Interviewer: The target is acyloxyacyl hydrolase from Ignavibacteriota, possibly just one domain of it: MLTDSFAQQVQYGVRTGINDNHKKDLDLSVYEIYLHTVPPLYSTDNILDDLNISLEMALGVVHDKTKSSLLFSMGPTLRLINYENIVSVSTGLKPSLMTNHIFNDFDFGGTFNFKSHIALTISPNKQINLGYRFEHISNAGLYEKNPGVNFHYVEVVYVL

The starting design is an 83-residue minibinder: DEEIADKMYDYFMDFAFAILGSLIVLVVLMAITNFTVNEKFAGASKKARQKLKAKIYKKNIKAVAKLQKKIKKKYLKKLKALQ

A model of the two together, with the target as the first chain:
Amino acid sequence: MLTDSFAQQVQYGVRTGINDNHKKDLDLSVYEIYLHTVPPLYSTDNILDDLNISLEMALGVVHDKTKSSLLFSMGPTLRLINYENIVSVSTGLKPSLMTNHIFNDFDFGGTFNFKSHIALTISPNKQINLGYRFEHISNAGLYEKNPGVNFHYVEVVYVL
Amino acid sequence: DEEIADKMYDYFMDFAFAILGSLIVLVVLMAITNFTVNEKFAGASKKARQKLKAKIYKKNIKAVAKLQKKIKKKYLKKLKALQ
């Protein structure tokens, strides 16, 4: 049971996003590839059975006009709402590392940050999911500066 | 003031997502507890395992509530410092 659950569901996706318009001088874009897998942590208890917990791993690039950084992140995703596997709402928390935290008009404060997100997913068929994701990135005060930044993404997931 | 309003928005977003993050941590801790108790105490009765899980869940809830109080205190301190 646990081995089957761990290996049973692998989903691959791509997403692209831009920072929100809250700060007019900021022009960051992100491109990520990612995967989800179901870890052997799920439960047969009624409450936890209704919450799909998955592990997401993502690799991407954040950039402005002249500067870029690699991004790596990994962490749990919880499916909060799942209407007949057609529409779902999920949220997640991912520790993340980046190779460069200083951009022309923005400084993430350091190379280690937390990514927190809320996502809406629509499944037009069993193989493809389309999503919107709102993501907040913050270092939670680990560095002297913690300005925080929000991204809006569109996502496409291929379900094997 | 536009600059103050931008900072208030940023502080609130950081606060809101920190609270969300703490709740995700709680759910993950409950899942880990469930898996660990089922594995390590497979020889115990089902009733005994559920009682142990409930005890650990209570500890996890208490720890996360303490964390949320710290997150709230930090947020309020940042708001006060804007004056």
């Amino acid at each position: 049971m646990l081995t089957d659950s761990f290996a049973q569901q692998v989903q691959y996706g791509v997403r692209t996003g831009i920072n929100d318009n809250h700060k007019k001088d900021l022009d960051l874009s992100v491109y990520e590839i990612y995967l989800h897998t179901v870890p052997p942590l799920y439960s047969t208890d009624n409450i936890l059975d209704d919450l799909n917990i998955s592990l997401e791993m993502a690799l991407g690039v954040v950039h402005d006009k002249t500067k870029s950084s690699l991004l790596f992140s990994m962490g749990p995703t919880l499916r909060l709402i799942n209407y007949e596997n057609i529409v779902s709402v999920s949220t997640g928390l991912k520790p993340s590392l980046m190779t460069n935290h200083i951009f022309n008009d923005f400084d993430f404060g350091g190379t280690f940050n937390f990514k927190s997100h809320i996502a809406l997913t629509i499944s037009p068929n069993k193989q493809i999911n389309l999503g919107y994701r709102f993501e907040h990135i913050s270092n939670a005060g680990l560095y002297e500066k913690n300005p925080g930044v929000n991204f809006h993404y569109v996502e496409v997931v291929y379900v094997l | 003031d536009e600059e103050i309003a931008d900072k208030m928005y940023d502080y609130f977003m950081d606060f809101a997502f920190a609270i969300l993050g703490s709740l995700i941590v709680l759910v993950v801790l409950m899942a880990i507890t469930n898996f660990t108790v089922n594995e390590k105490f497979a020889g115990a009765s089902k009733k005994a395992r559920q009682k142990l899980k409930a005890k650990i869940y209570k500890k996890n809830i208490k720890a996360v509530a303490k964390l949320q109080k710290k997150i709230k205190k930090k947020y309020l301190k940042k708001l006060k410092a804007l004056q």

Where do they meet?

Designer: The binder's first helix lies across the target's strands and neighboring loops. Its Asp6, Tyr9 and Asp10 meet the target loop bearing His22 and Lys23, while its Met13, Asp14 and Phe17 sit around target Phe134 and His136. Farther along, it covers a hydrophobic surface that includes target Ile118, Leu93, Leu78 and Pro76. The structures and effects on binding are all computed, so they are plausible estimates rather than measurements.

Interviewer: The first step changes the binder's isoleucine 24 to leucine and lysine 53 to methionine. What happens?

Designer: Predicted affinity decreases sharply, and no reliable pose emerges. In the parent sequence, Ile24 nestles among target Pro76, Leu78, Thr91, Gly92 and Leu93, and Lys53 forms a salt bridge with target Asp45. Leucine branches differently and methionine has no charge, so either mutation could be responsible.

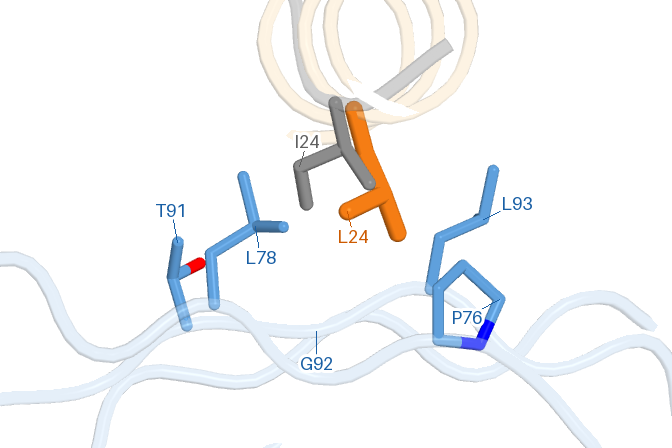
Isoleucine 24 to leucine, overlaid on the parent pose, with the old side chain gray, the new one orange, and target residues including Leu78 and Leu93 blue. In every panel, a dashed line is a polar contact in that particular model; the text follows the consensus of the predictions, so the two can differ.

Interviewer: What about tyrosine 9 to glutamate with asparagine 34 to aspartate?

Designer: The pair scores below the parent sequence. Glu9 still rests against target His22, but Asp34 only grazes target Ser43 and Asn46, where Asn34 had a hydrogen bond to Ser43. Aspartate's inability to donate such a bond may matter. Binder Asp14 also loses its hydrogen bond to target Ser138, so the cause is uncertain.

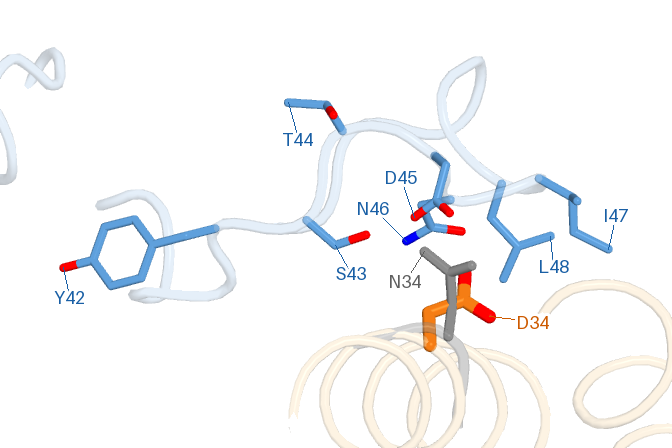
Asparagine 34 to aspartate, beside the target stretch from Tyr42 to Leu48.

Interviewer: And leucine 20 to alanine?

Designer: That is predicted to weaken binding greatly. Leu20 leans on target Ile118, and with alanine the binder cannot be placed with confidence. A methyl group is probably too short to fill that hydrophobic space.

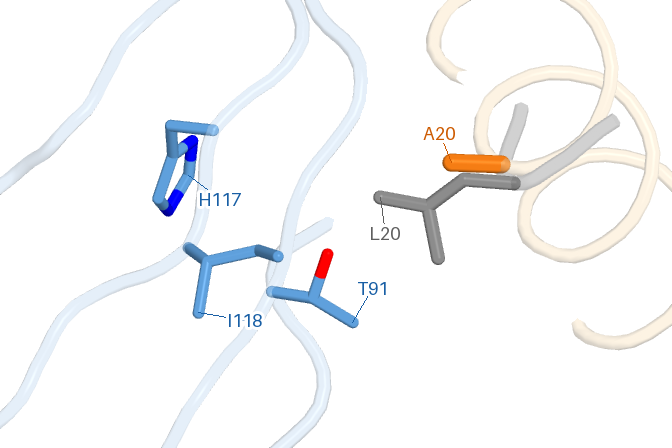
Leucine 20 to alanine, overlaid on the parent pose near target Thr91, His117 and Ile118.

Interviewer: How does phenylalanine 17 to leucine fare?

Designer: The calculation strongly disfavors it. Phe17 lies against target Ser116, Phe134 and His136, whereas the variant finds no convincing position. Leucine is still hydrophobic, which suggests that this partly aromatic patch needs the size or flat face of a ring.

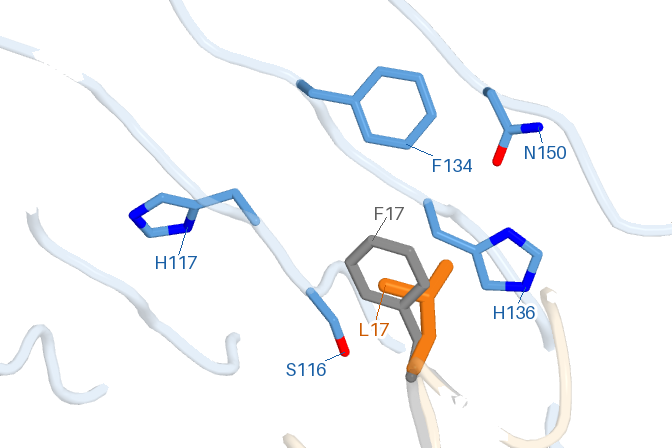
Phenylalanine 17 to leucine, overlaid on the parent pose near target Ser116, Phe134 and His136.

Interviewer: And phenylalanine 17 to glutamate?

Designer: It scores far below the parent sequence, with no dependable pose. The ring that met target Phe134 and His136 is gone, and burying a carboxylate in its place would probably be costly.

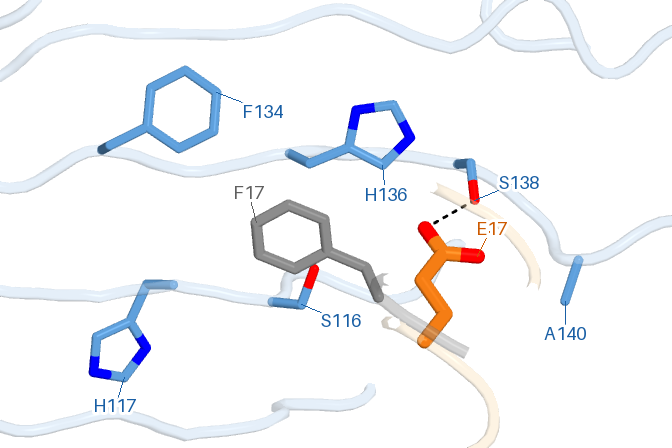
Phenylalanine 17 to glutamate, with target residues including Ser116, Phe134 and His136.

Interviewer: What comes of methionine 13 to phenylalanine with aspartate 14 to histidine?

Designer: The modelled interface deteriorates badly, leaving the binder's placement uncertain. Met13 had touched target Phe134, and Asp14 had hydrogen-bonded to target His136 and Ser138. Rigid rings might crowd this area or disrupt those bonds, but their effects cannot be separated.

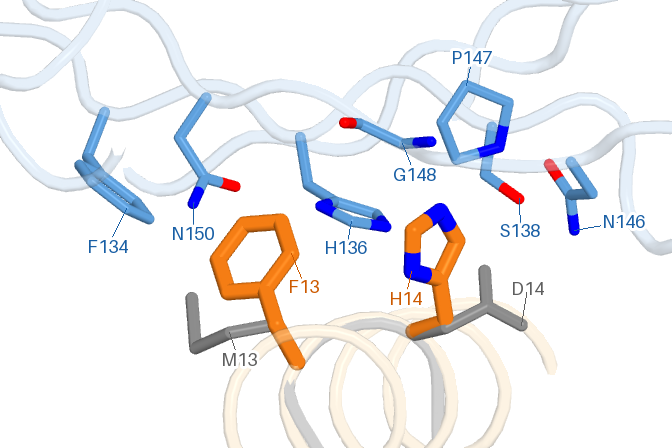
Methionine 13 to phenylalanine and aspartate 14 to histidine, overlaid on the parent pose near target Phe134, His136 and Ser138.

Interviewer: The next step pairs phenylalanine 17 to asparagine with lysine 74 to tyrosine. What is the result?

Designer: Predicted affinity decreases steeply, and no trustworthy complex forms in the model. The mutations remove both the ring against target Phe134 and the lysine that hydrogen-bonded to the backbone of target Ala140. Given the earlier results at position 17, small, polar asparagine could be explanation enough, though Tyr74 may contribute.

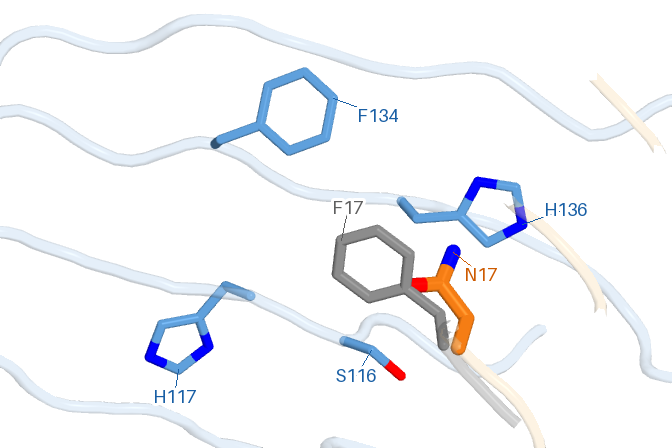
Phenylalanine 17 to asparagine, overlaid on the parent pose near target Ser116, Phe134 and His136.

Interviewer: What about phenylalanine 15 to tyrosine?

Designer: This is predicted to strengthen binding, and the variant replaces the starting design as the parent sequence. Tyrosine adds a hydroxyl to the ring, but neither residue keeps steady contact with the target, so the contacts do not explain the gain.

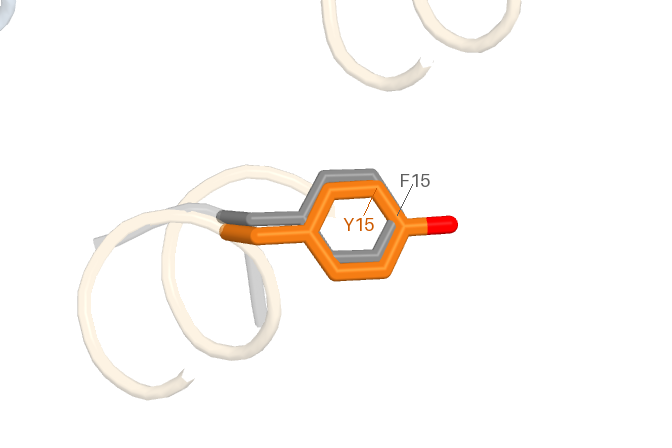
Phenylalanine 15 to tyrosine, with no target residue near enough to be drawn.

Interviewer: And phenylalanine 35 to lysine with asparagine 60 to leucine?

Designer: The modelled interface improves, and both mutations are carried forward. Phe35 rested on target Leu41, while Lys35 lies against target Tyr42, which binder Ala31 now touches too. Lysine's long chain can suit an aromatic face. Position 60, in the second helix, has no lasting target contact either way, although leucine generally favors helices more than asparagine does. Either change could be helping.

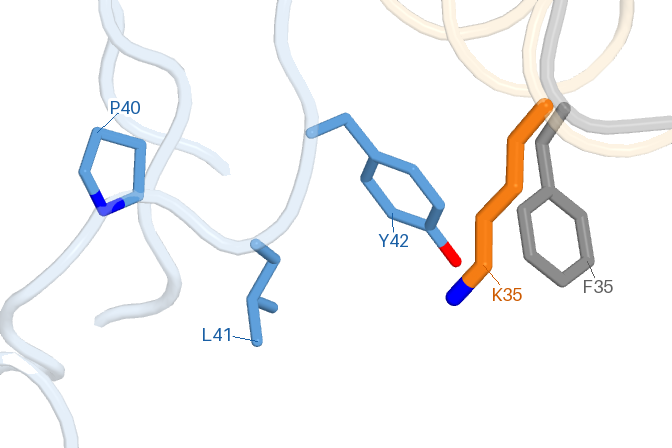
Phenylalanine 35 to lysine, beside target Pro40, Leu41 and Tyr42.

Interviewer: How about aspartate 14 to asparagine with glutamate 39 to lysine?

Designer: The calculation favors the pair, so both join the parent sequence. Asn14 keeps the hydrogen bond to target His136 and trades the one to Ser138 for one to the backbone of target Asn146. An amide can donate as well as accept, which may suit this spot. Binder Ala31 loses its contact with target Tyr42. Neither residue at position 39 steadily engages the target, but the charge reversal could still contribute.

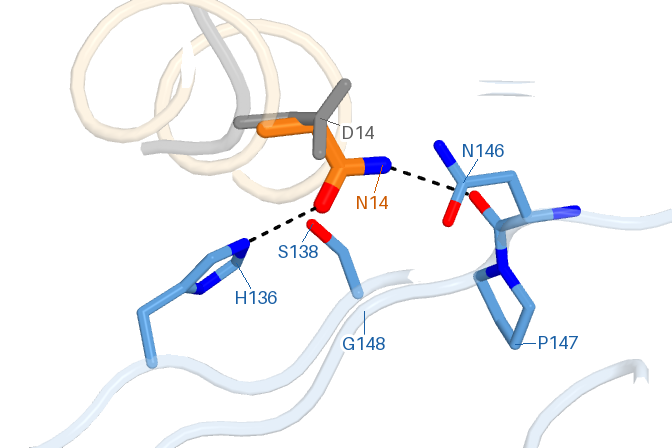
Aspartate 14 to asparagine, with target residues including His136, Ser138 and Asn146.

Interviewer: What does phenylalanine 17 to arginine do?

Designer: It is predicted to weaken binding severely, and the pose becomes unreliable. A flexible, charged side chain apparently cannot reproduce the phenyl ring's fit against target Ser116, Phe134 and His136.

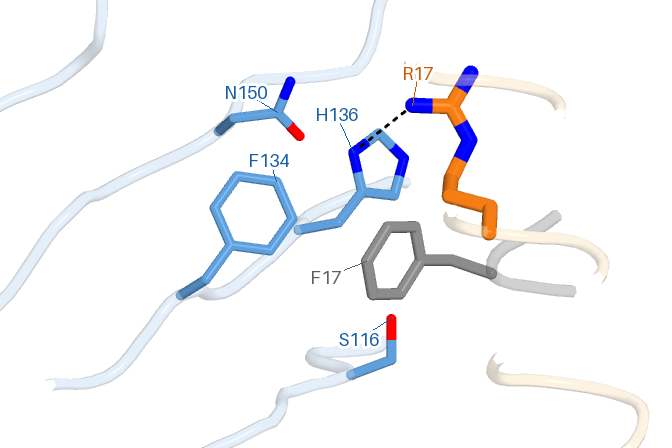
Phenylalanine 17 to arginine, with target Ser116, Phe134, His136 and Asn150.

Interviewer: And aspartate 6 to glycine?

Designer: Predicted affinity decreases. Asp6 sits against target His22, and glycine makes no consistent contact. The missing side chain may account for it, and glycine may also loosen the start of the helix.

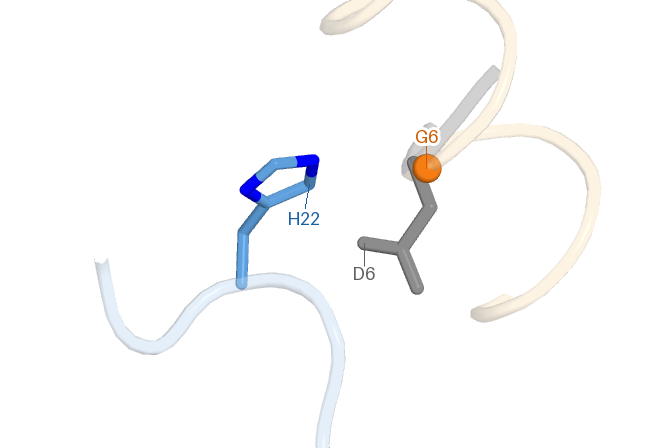
Aspartate 6 to glycine, beside target His22.

Interviewer: What follows from tyrosine 9 to histidine with asparagine 14 to methionine?

Designer: That step scores far below the parent sequence and yields no credible pose. Tyr9 had contacted target His22, and methionine's side chain cannot replace the hydrogen bonds from Asn14 to target His136 and Asn146. Losing those is a plausible cause, but the smaller ring at position 9 may matter too.

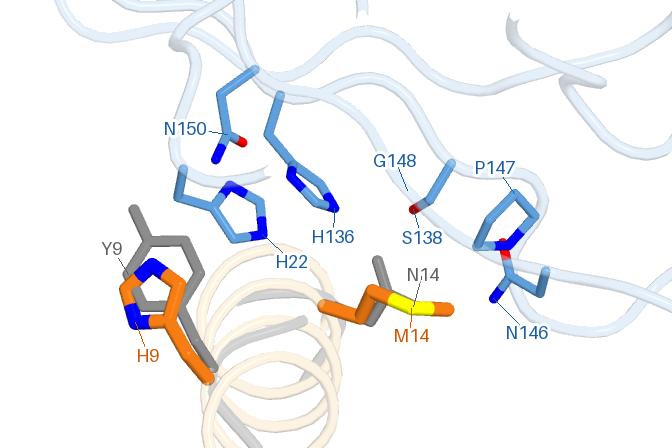
Tyrosine 9 to histidine and asparagine 14 to methionine, overlaid on the parent pose near target His22, His136 and Asn146.

Interviewer: And valine 27 to phenylalanine with asparagine 34 to tyrosine?

Designer: The pair is heavily disfavored by the calculation, which cannot settle on a bound arrangement. Val27 had fitted against target Leu78, while Asn34 only brushed target Asn46. Phenylalanine may be too bulky for valine's space, though Tyr34 could also interfere.

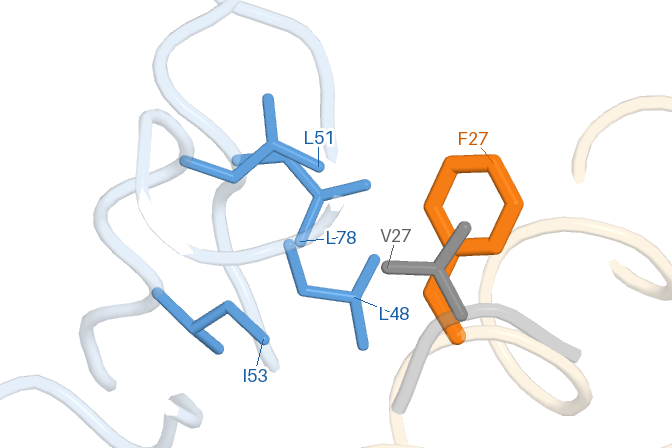
Valine 27 to phenylalanine, overlaid on the parent pose near target Leu48, Leu51, Ile53 and Leu78.

Interviewer: What about alanine 31 to glutamate with asparagine 34 to phenylalanine?

Designer: The modelled interface deteriorates greatly. Ala31 only skimmed target Leu48 and Ile53, whereas Glu31 presses against Ile53. Phe34 makes fuller contact with target Asn46, and binder Met30 reaches target Leu48. However, binder Leu20 loses target Ile118. That loss, or a charge beside hydrophobic residues, may outweigh the added contacts.

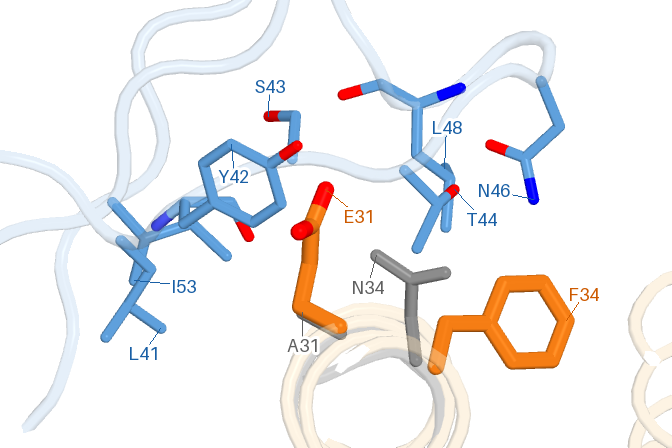
Alanine 31 to glutamate and asparagine 34 to phenylalanine, with target residues including Asn46, Leu48 and Ile53.

Interviewer: Which design comes out best overall?

Designer: The one combining aspartate 14 to asparagine, phenylalanine 15 to tyrosine, phenylalanine 35 to lysine, glutamate 39 to lysine and asparagine 60 to leucine. It scores far above the start, with a confidently predicted interface.

Its sequence is: DEEIADKMYDYFMNYAFAILGSLIVLVVLMAITNKTVNKKFAGASKKARQKLKAKIYKKLIKAVAKLQKKIKKKYLKKLKALQ

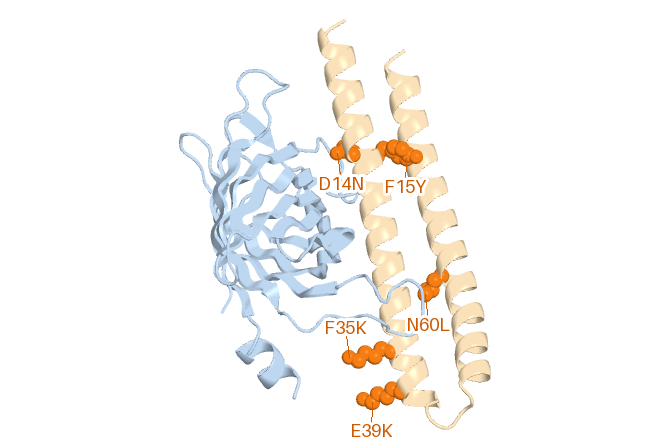
The final complex, with the target pale blue, the binder pale orange, and side chains that differ from the start as orange spheres.

Interviewer: So what does this target want from a binder?

Designer: The predictions favor a helix with a closely fitted hydrophobic face. The clearest evidence supports binder Phe17 against target Phe134 and His136, and binder Leu20 against target Ile118. The binder's aliphatic Ile24, Val27, Val28 and Ile32 extend that face over target Leu93, Leu78, Pro76 and Leu41, and its Met13 meets target Phe134, though none was tested alone.

Around that face, the favored design has binder Asp6, Tyr9 and Asp10 at target His22, a salt bridge from Asp10 to target Lys23, and a hydrogen bond from binder Asn38 to target Asp45. Binder position 14 appears to suit a small hydrogen-bonding side chain facing target His136.

The predictions argue against replacing the ring at 17 with an aliphatic or charged side chain, shortening Leu20, or putting glycine at 6. Less certainly, because those mutations came in pairs, they discourage bulk at 14, 27 or 34 and a negative charge at 31.